# Shaping a minibinder for a pyridoxamine 5'-phosphate oxidase-like protein

The surface covered on the target, a pyridoxamine 5'-phosphate oxidase-like protein from Actinomycetes, included a largely hydrophobic helical stretch, a short basic helix, and neighboring strands and loops. A 76-residue minibinder lay across it with two helices. All structures and outcomes here were computed predictions, and none was measured experimentally.

Target sequence: MISLDTLALQRTVLLETRKRDGSWVATPVSIVADAGRAYFRSYDAAGKAKRLRNFPQVRVAPCTMRGRPTGPAVAGSARLLSDEEAAPVRRMLAAKHPVLHGRLVPALHRRKGWTTLHYELTLEPS

Starting binder: NEEEEEEKEQILEEINEVSYFLIGAIYALKKLKKKIEESDEDDEDVEDLKDEYKELSELMILGLFFLISRFKELAQ

A model of the two together, with the target as the first chain:
């Protein structure tokens, strides 16, 4: 069983979020891990954010740089963070990818008027 | 001088980061396009997939402009 720390070593992982018809949508996300906890980011208008408002259940899989899964998906859940909880996550994401997460994504979200959302990712045991 | 070489190394690291993102983004766009084509036209979720495609495309455009800026800086 792959761990959150191992998944966080990758640039991206595949996050699966659930549609109303029960099927899954896989999208690449960056995750960061700290003190046994893991986090990722989206924005309020994103499809994954809409799906997470309906269904907090997720699955996460390791993948190649090109997005090909390299292992089985592990079930988990995503919890939306408060603004206070989100501040350190923003810093961790920017430390992992200073240009992409520190500059480009914030600039895009500001330009589009999107609210950045942060989530805690919890994996189900075994 | 040493400060100029350190700045150039930082610029190259930034170029590397964005280039890796762009490569992965191309494959993600291909997957999104396939999912959109396989979906029913009247499915409300199709519009969400199209929005994700557009968002990623726009982020890639920002990444390309960023790379152009970095290459211009190196040429000085």
């Amino acid at each position: 069983m792959i761990s959150l720390d191992t998944l966080a070593l990758q640039r991206t992982v595949l996050l699966e979020t659930r549609k109303r018809d029960g099927s899954w949508v896989a999208t690449p996300v960056s995750i960061v891990a700290d003190a046994g906890r893991a986090y990722f980011r989206s924005y309020d208008a994103a499809g994954k954010a809409k799906r997470l408002r309906n269904f907090p259940q997720v699955r996460v899989a390791p993948c190649t740089m090109r997005g090909r899964p390299t292992g089985p998906a592990v079930a988990g859940s995503a919890r939306l963070l408060s603004d206070e909880e989100a501040a350190p996550v923003r810093r961790m994401l920017a430390a992992k990818h200073p240009v992409l997460h520190g500059r480009l994504v914030p600039a895009l979200h500001r330009r589009k008027g999107w609210t950045t959302l942060h989530y805690e990712l919890t994996l189900e045991p075994s | 001088n040493e400060e100029e070489e350190e700045e150039k190394e930082q610029i190259l690291e930034e170029i590397n980061e964005v280039s890796y993102f762009l490569i992965g983004a191309i494959y993600a766009l291909k997957k999104l396009k396939k999912k959109i084509e396989e979906s029913d036209e009247d499915d409300e979720d199709v519009e969400d997939l199209k929005d994700e495609y557009k968002e990623l495309s726009e982020l890639m455009i920002l990444g390309l402009f960023f790379l152009i800026s970095r290459f211009k800086e190196l040429a000085q």

Each variant was compared with the template, meaning the best design up to that point, and its swaps were carried forward only where stated. Target residues are identified as such, and all others belong to the binder.

## 1. Positions 21 and 52

Tryptophan in place of Phe21, with arginine in place of Glu52, gave a large predicted loss. Trp21 still rested on target Leu100. Arg52 lay against target Thr27, giving up hydrogen bonds to the backbone of target Gly47 and Lys48 and a salt bridge with target Arg51. A positive charge probably suited this basic site poorly, though the bulkier ring may also have mattered.

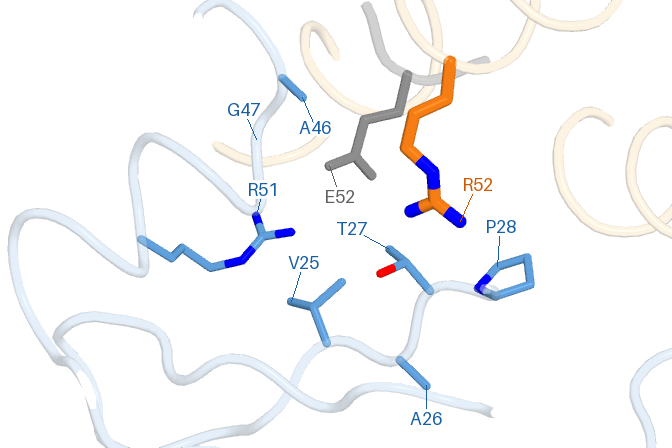
Arginine (orange, new) in place of Glu52 (gray, old), with target residues in blue, including Thr27, Gly47 and Arg51. Throughout, dashed lines are the polar contacts of just the one model drawn; the text counts only contacts that most of the models share.

## 2. Position 55

Leucine in place of Glu55 was inferior by the score. Both side chains sat against target Tyr43, Leu108 and Trp114, while elsewhere Glu52 lost its salt bridge with target Arg51. The site may prefer a polar tip, but the unchanged local contacts did not explain the result.

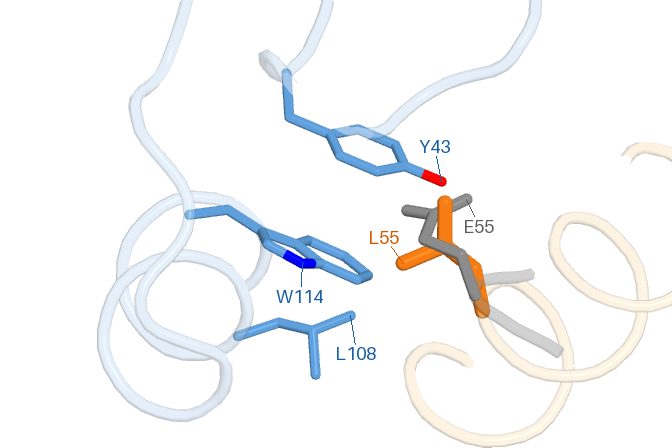
Leucine in place of Glu55, with target Tyr43, Leu108 and Trp114.

## 3. Positions 49 and 58

Glutamine in place of Leu49 and lysine in place of Glu58 brought a predicted loss. Position 49 gave up a glancing contact with target Val25. At position 58, a salt bridge with target Lys112 became a meeting of two positive charges, and the bridges made by Asp43 and Glu52 also disappeared. Repulsion was a plausible cause, although neither swap was tested alone.

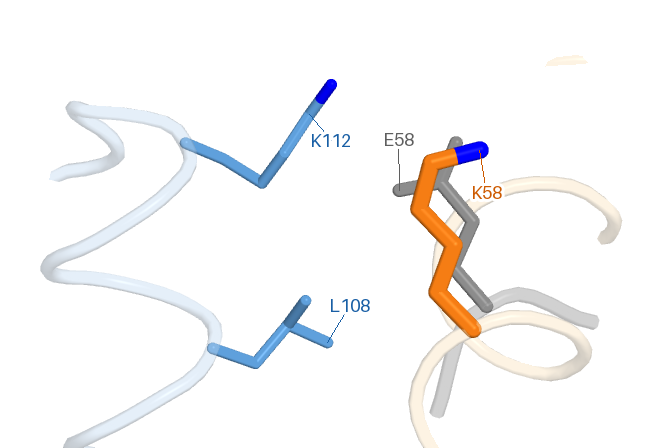
Lysine in place of Glu58, with target Leu108 and Lys112.

## 4. Position 52

Aspartate in place of Glu52 produced a predicted gain and entered the template. The shorter acid kept the hydrogen bonds to the backbone of target Gly47 and Lys48, along with the bridge to target Arg51. Neighboring Asp51 gained a backbone hydrogen bond to target Tyr43 and a salt bridge with target Lys50, suggesting that the second helix could now settle closer.

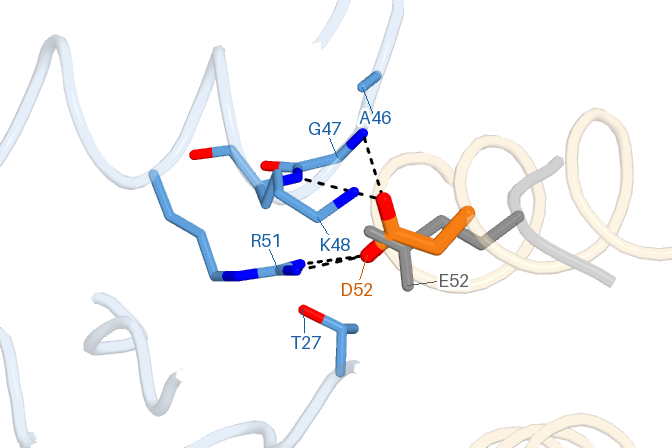
Aspartate in place of Glu52, with target Gly47, Lys48 and Arg51.

## 5. Position 55

Tyrosine in place of Glu55 came out about level. In the new template, Glu55 formed a salt bridge with target Arg41 and a hydrogen bond with target His109. Tyrosine lost the bridge but kept that bond and the packing against target Tyr43 and Trp114. Added contact with target Leu108 may have offset the missing bridge and hydrogen bonds lost at Asp51 and Asp52.

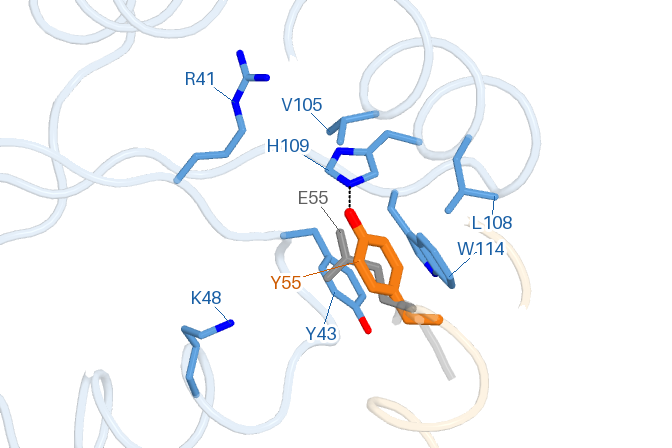
Tyrosine in place of Glu55, with target Arg41, Tyr43, His109 and Trp114.

## 6. Position 23

With alanine in place of Ile23, the variant was inferior by the score. Isoleucine had leaned on target Met65, whereas alanine only grazed target Arg66. Tyr27 and Lys31 also lost their hydrogen bonds to that target loop, so the larger hydrophobic side chain probably helped position the first helix.

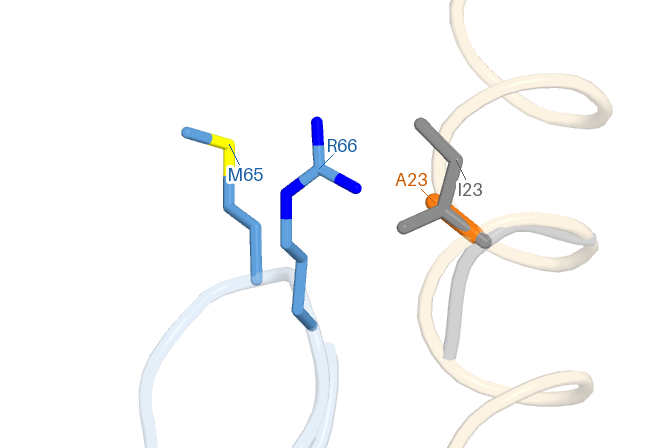
Alanine in place of Ile23, with target Met65 and Arg66.

## 7. Position 54

Arginine in place of Lys54 left the prediction essentially unchanged. Both residues touched target Trp114, and arginine avoided lysine's close approach to the similarly charged target Lys112. That repulsion had apparently cost little.

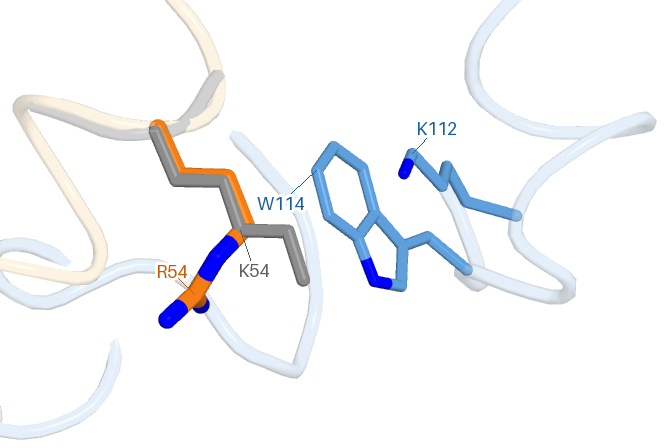
Arginine in place of Lys54, with target Lys112 and Trp114.

## 8. Position 48

Isoleucine in place of Asp48 led to a predicted loss. Contact with target Gly47 and Lys50 remained, but positions 48 and 51 both lost salt bridges to that lysine, and Asp51 lost its backbone bond to target Tyr43. A branched, nonpolar side chain may have fitted this polar patch poorly and disturbed its neighbors.

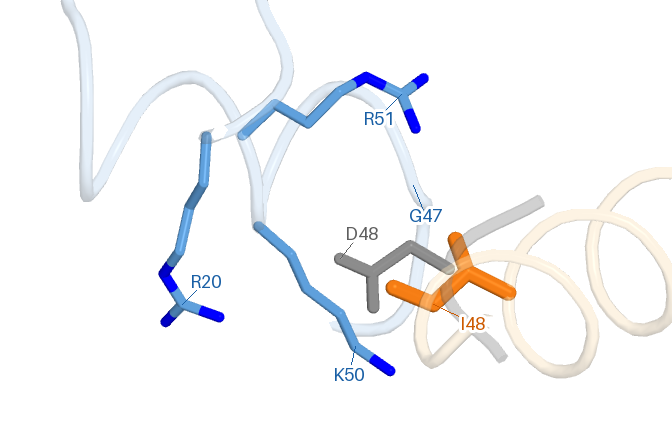
Isoleucine in place of Asp48, with target Gly47 and Lys50.

## 9. Position 17

Glutamine in place of Glu17 was far inferior by the score. Glutamate had accepted hydrogen bonds from the backbone of target Val99 and Leu100. Glutamine packed similarly but bonded only to the valine. These residues lay at the start of a target helix, where exposed backbone NH groups favor a carboxylate, which likely explained the steep cost of so small a change.

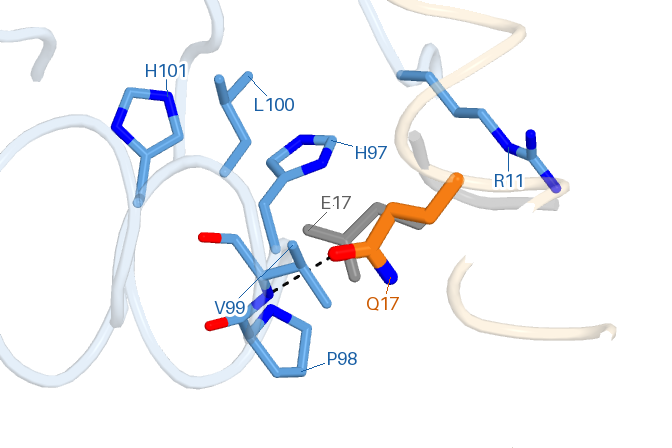
Glutamine in place of Glu17, with target His97, Val99 and Leu100.

## 10. Positions 17 and 62

Tyrosine in place of Glu17, together with lysine in place of Leu62, caused a large predicted loss. The binder could not be placed reliably, leaving its new contacts unknown. The swaps removed both the carboxylate at the start of the target helix and a hydrophobic partner for target Leu108, and either could have contributed.

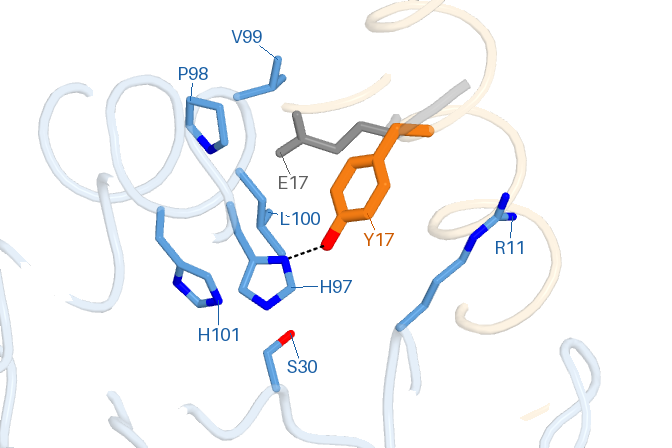
Tyrosine in place of Glu17, with target His97, Val99 and Leu100.

## 11. Positions 14 and 31

Glutamine in place of Glu14 and arginine in place of Lys31 were together superior by the score, and both were kept. Gln14 stayed against target Val99 without the former salt bridge to target Arg103. The hydrogen bond from position 31 moved from the backbone of target Gly67 to that of target Arg66, and Asn16 gained one to target Arg11. Neither swap could be credited individually.

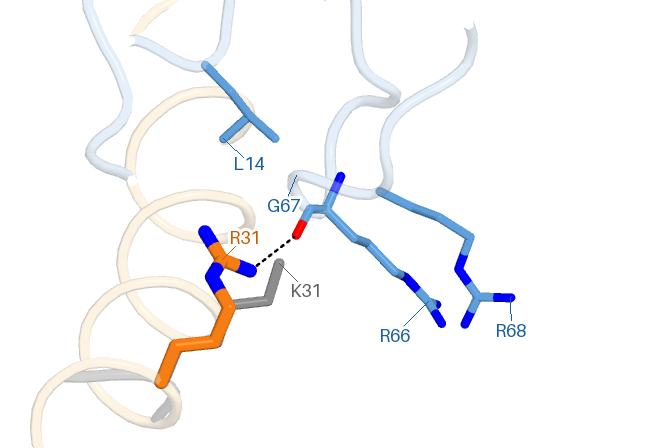
Arginine in place of Lys31, with target Arg66 and Gly67.

## 12. Position 48

Glutamate in place of Asp48 yielded neither a predicted gain nor a loss. The longer acid still lay against target Gly47 and Lys50, but its salt bridge switched from that lysine to target Arg51, apparently an even trade.

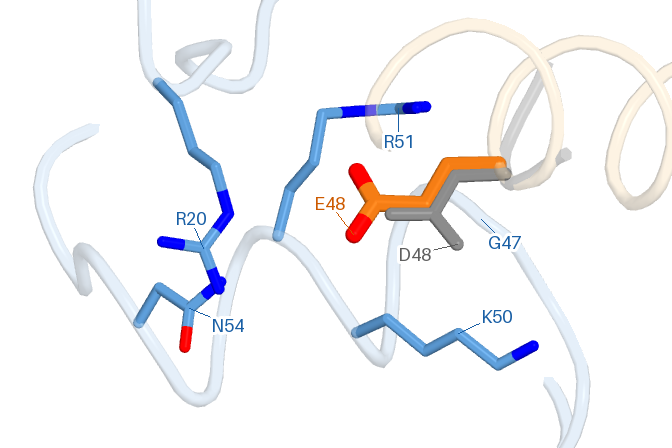
Glutamate in place of Asp48, with target Gly47, Lys50 and Arg51.

## 13. Positions 27 and 52

A variant with glutamate in place of Tyr27 and leucine in place of Asp52 was far inferior by the score. No dependable arrangement of the complex emerged. Tyr27 had packed against target Arg66 and hydrogen-bonded to it, while Asp52 had made polar bonds to target Gly47, Lys48 and Arg51 that a leucine side chain cannot form. Either removal might have unseated the binder.

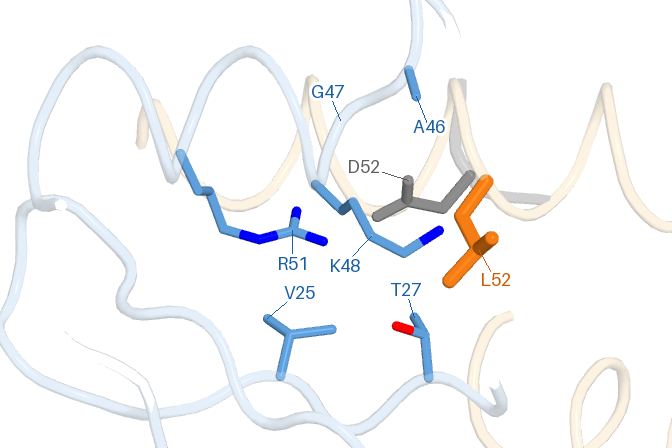
Leucine in place of Asp52, overlaid on the earlier design's pose, with target Gly47, Lys48 and Arg51.

## 14. Position 48

Asparagine in place of Asp48 gave a predicted gain and was carried forward. The amide remained against target Gly47 and Lys50 without a salt bridge, while Asp45 changed partners from target Arg20 to target Arg51. Taken with the isoleucine and glutamate results, this suggested that polarity mattered more here than charge, although the contacts did not clearly explain the gain.

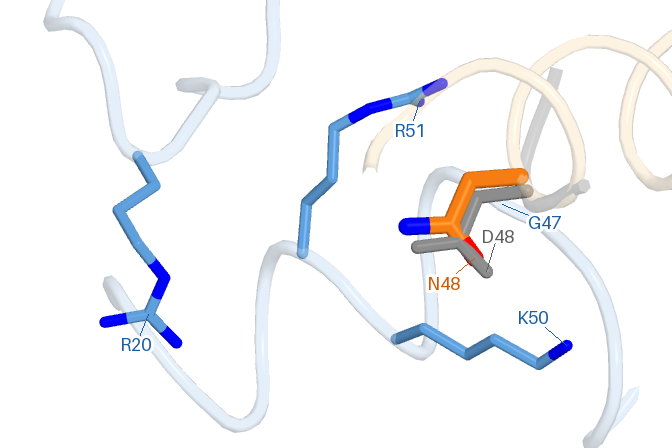
Asparagine in place of Asp48, with target Arg20, Gly47, Lys50 and Arg51.

## 15. Positions 31 and 58

Proline in place of both Arg31 and Glu58 resulted in a predicted loss. Position 31 lost its hydrogen bond to the backbone of target Arg66. Pro58 still touched target Leu108 but could not pair with target Lys112. Proline also lacks a backbone NH, so either helix may have been strained.

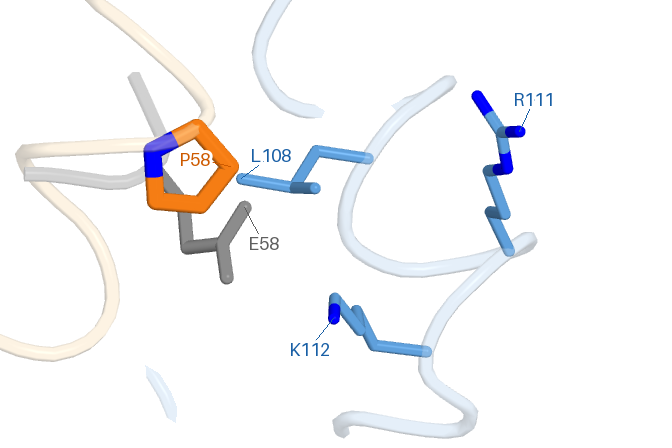
Proline in place of Glu58, with target Leu108, Arg111 and Lys112.

## 16. Position 21

Arginine in place of Phe21 proved far inferior by the score. It kept contact with target Leu100 and also reached target Pro28, but Glu55 lost its bond to target His109, and Lys54 and Leu59 lost some packing. Setting a charge between nonpolar residues probably cost more than the extra contact returned.

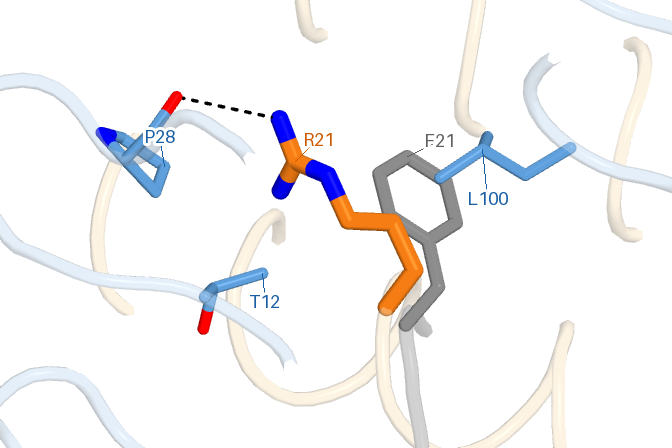
Arginine in place of Phe21, with target Thr12, Pro28 and Leu100.

## 17. Position 28

Phenylalanine in place of Ala28 was roughly equal to the template by the score. The ring retained alanine's contact with target Pro28 and extended to target Leu14 and Gly67, while Arg31 gained a hydrogen bond to that glycine's backbone. There seemed to be room for bulk, but the added contacts brought no evident benefit.

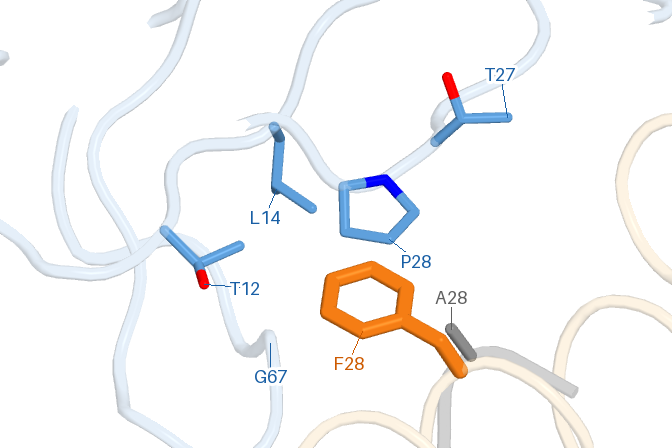
Phenylalanine in place of Ala28, with target Leu14, Pro28 and Gly67.

## The resulting design

Variant 14 was the best overall, with a large predicted gain over the start and a confidently modelled interface. It carried glutamine in place of Glu14, arginine in place of Lys31, asparagine in place of Asp48 and aspartate in place of Glu52.

Final binder: NEEEEEEKEQILEQINEVSYFLIGAIYALKRLKKKIEESDEDDEDVENLKDDYKELSELMILGLFFLISRFKELAQ

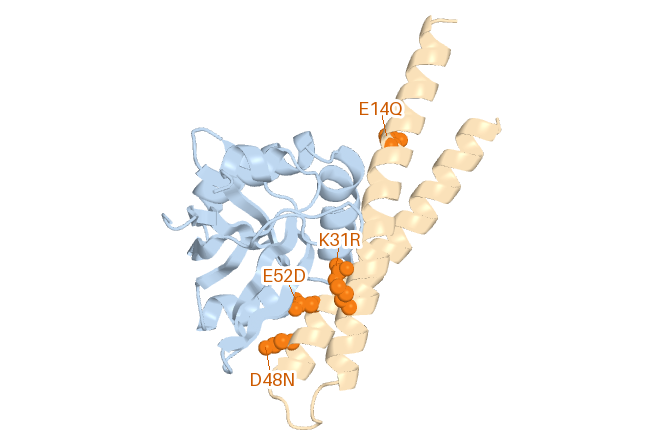
The final complex, with the target in pale blue, the binder in pale orange and side chains that differ from the start as orange spheres.

## What the predictions favored

The predictions favored acids facing the target backbone at two sites: glutamate at 17 against target Val99 and Leu100, and aspartate at 52 against target Gly47 and Lys48, beside target Arg51. They also favored hydrophobic support from Phe21 on target Leu100 and Ile23 on target Met65. Val18, Leu59, Leu62 and Phe66 covered the target's hydrophobic helix, though none was swapped alone.

Position 48 did best with a polar residue, especially asparagine, and position 55 with one able to hydrogen-bond to target His109. Gln14 and Arg31 were favored as a pair, while support for Tyr27 and Glu58 came only from combined swaps. Positions 28 and 54 tolerated the larger residues tried.

The changes to avoid were neutralizing Glu17, putting a positive charge at 21, shrinking Ile23, and placing aliphatic residues at 48 or 55. Combined swaps also argued, less directly, against removing the acid at 52, setting lysine opposite target Lys112, and introducing proline into the helices.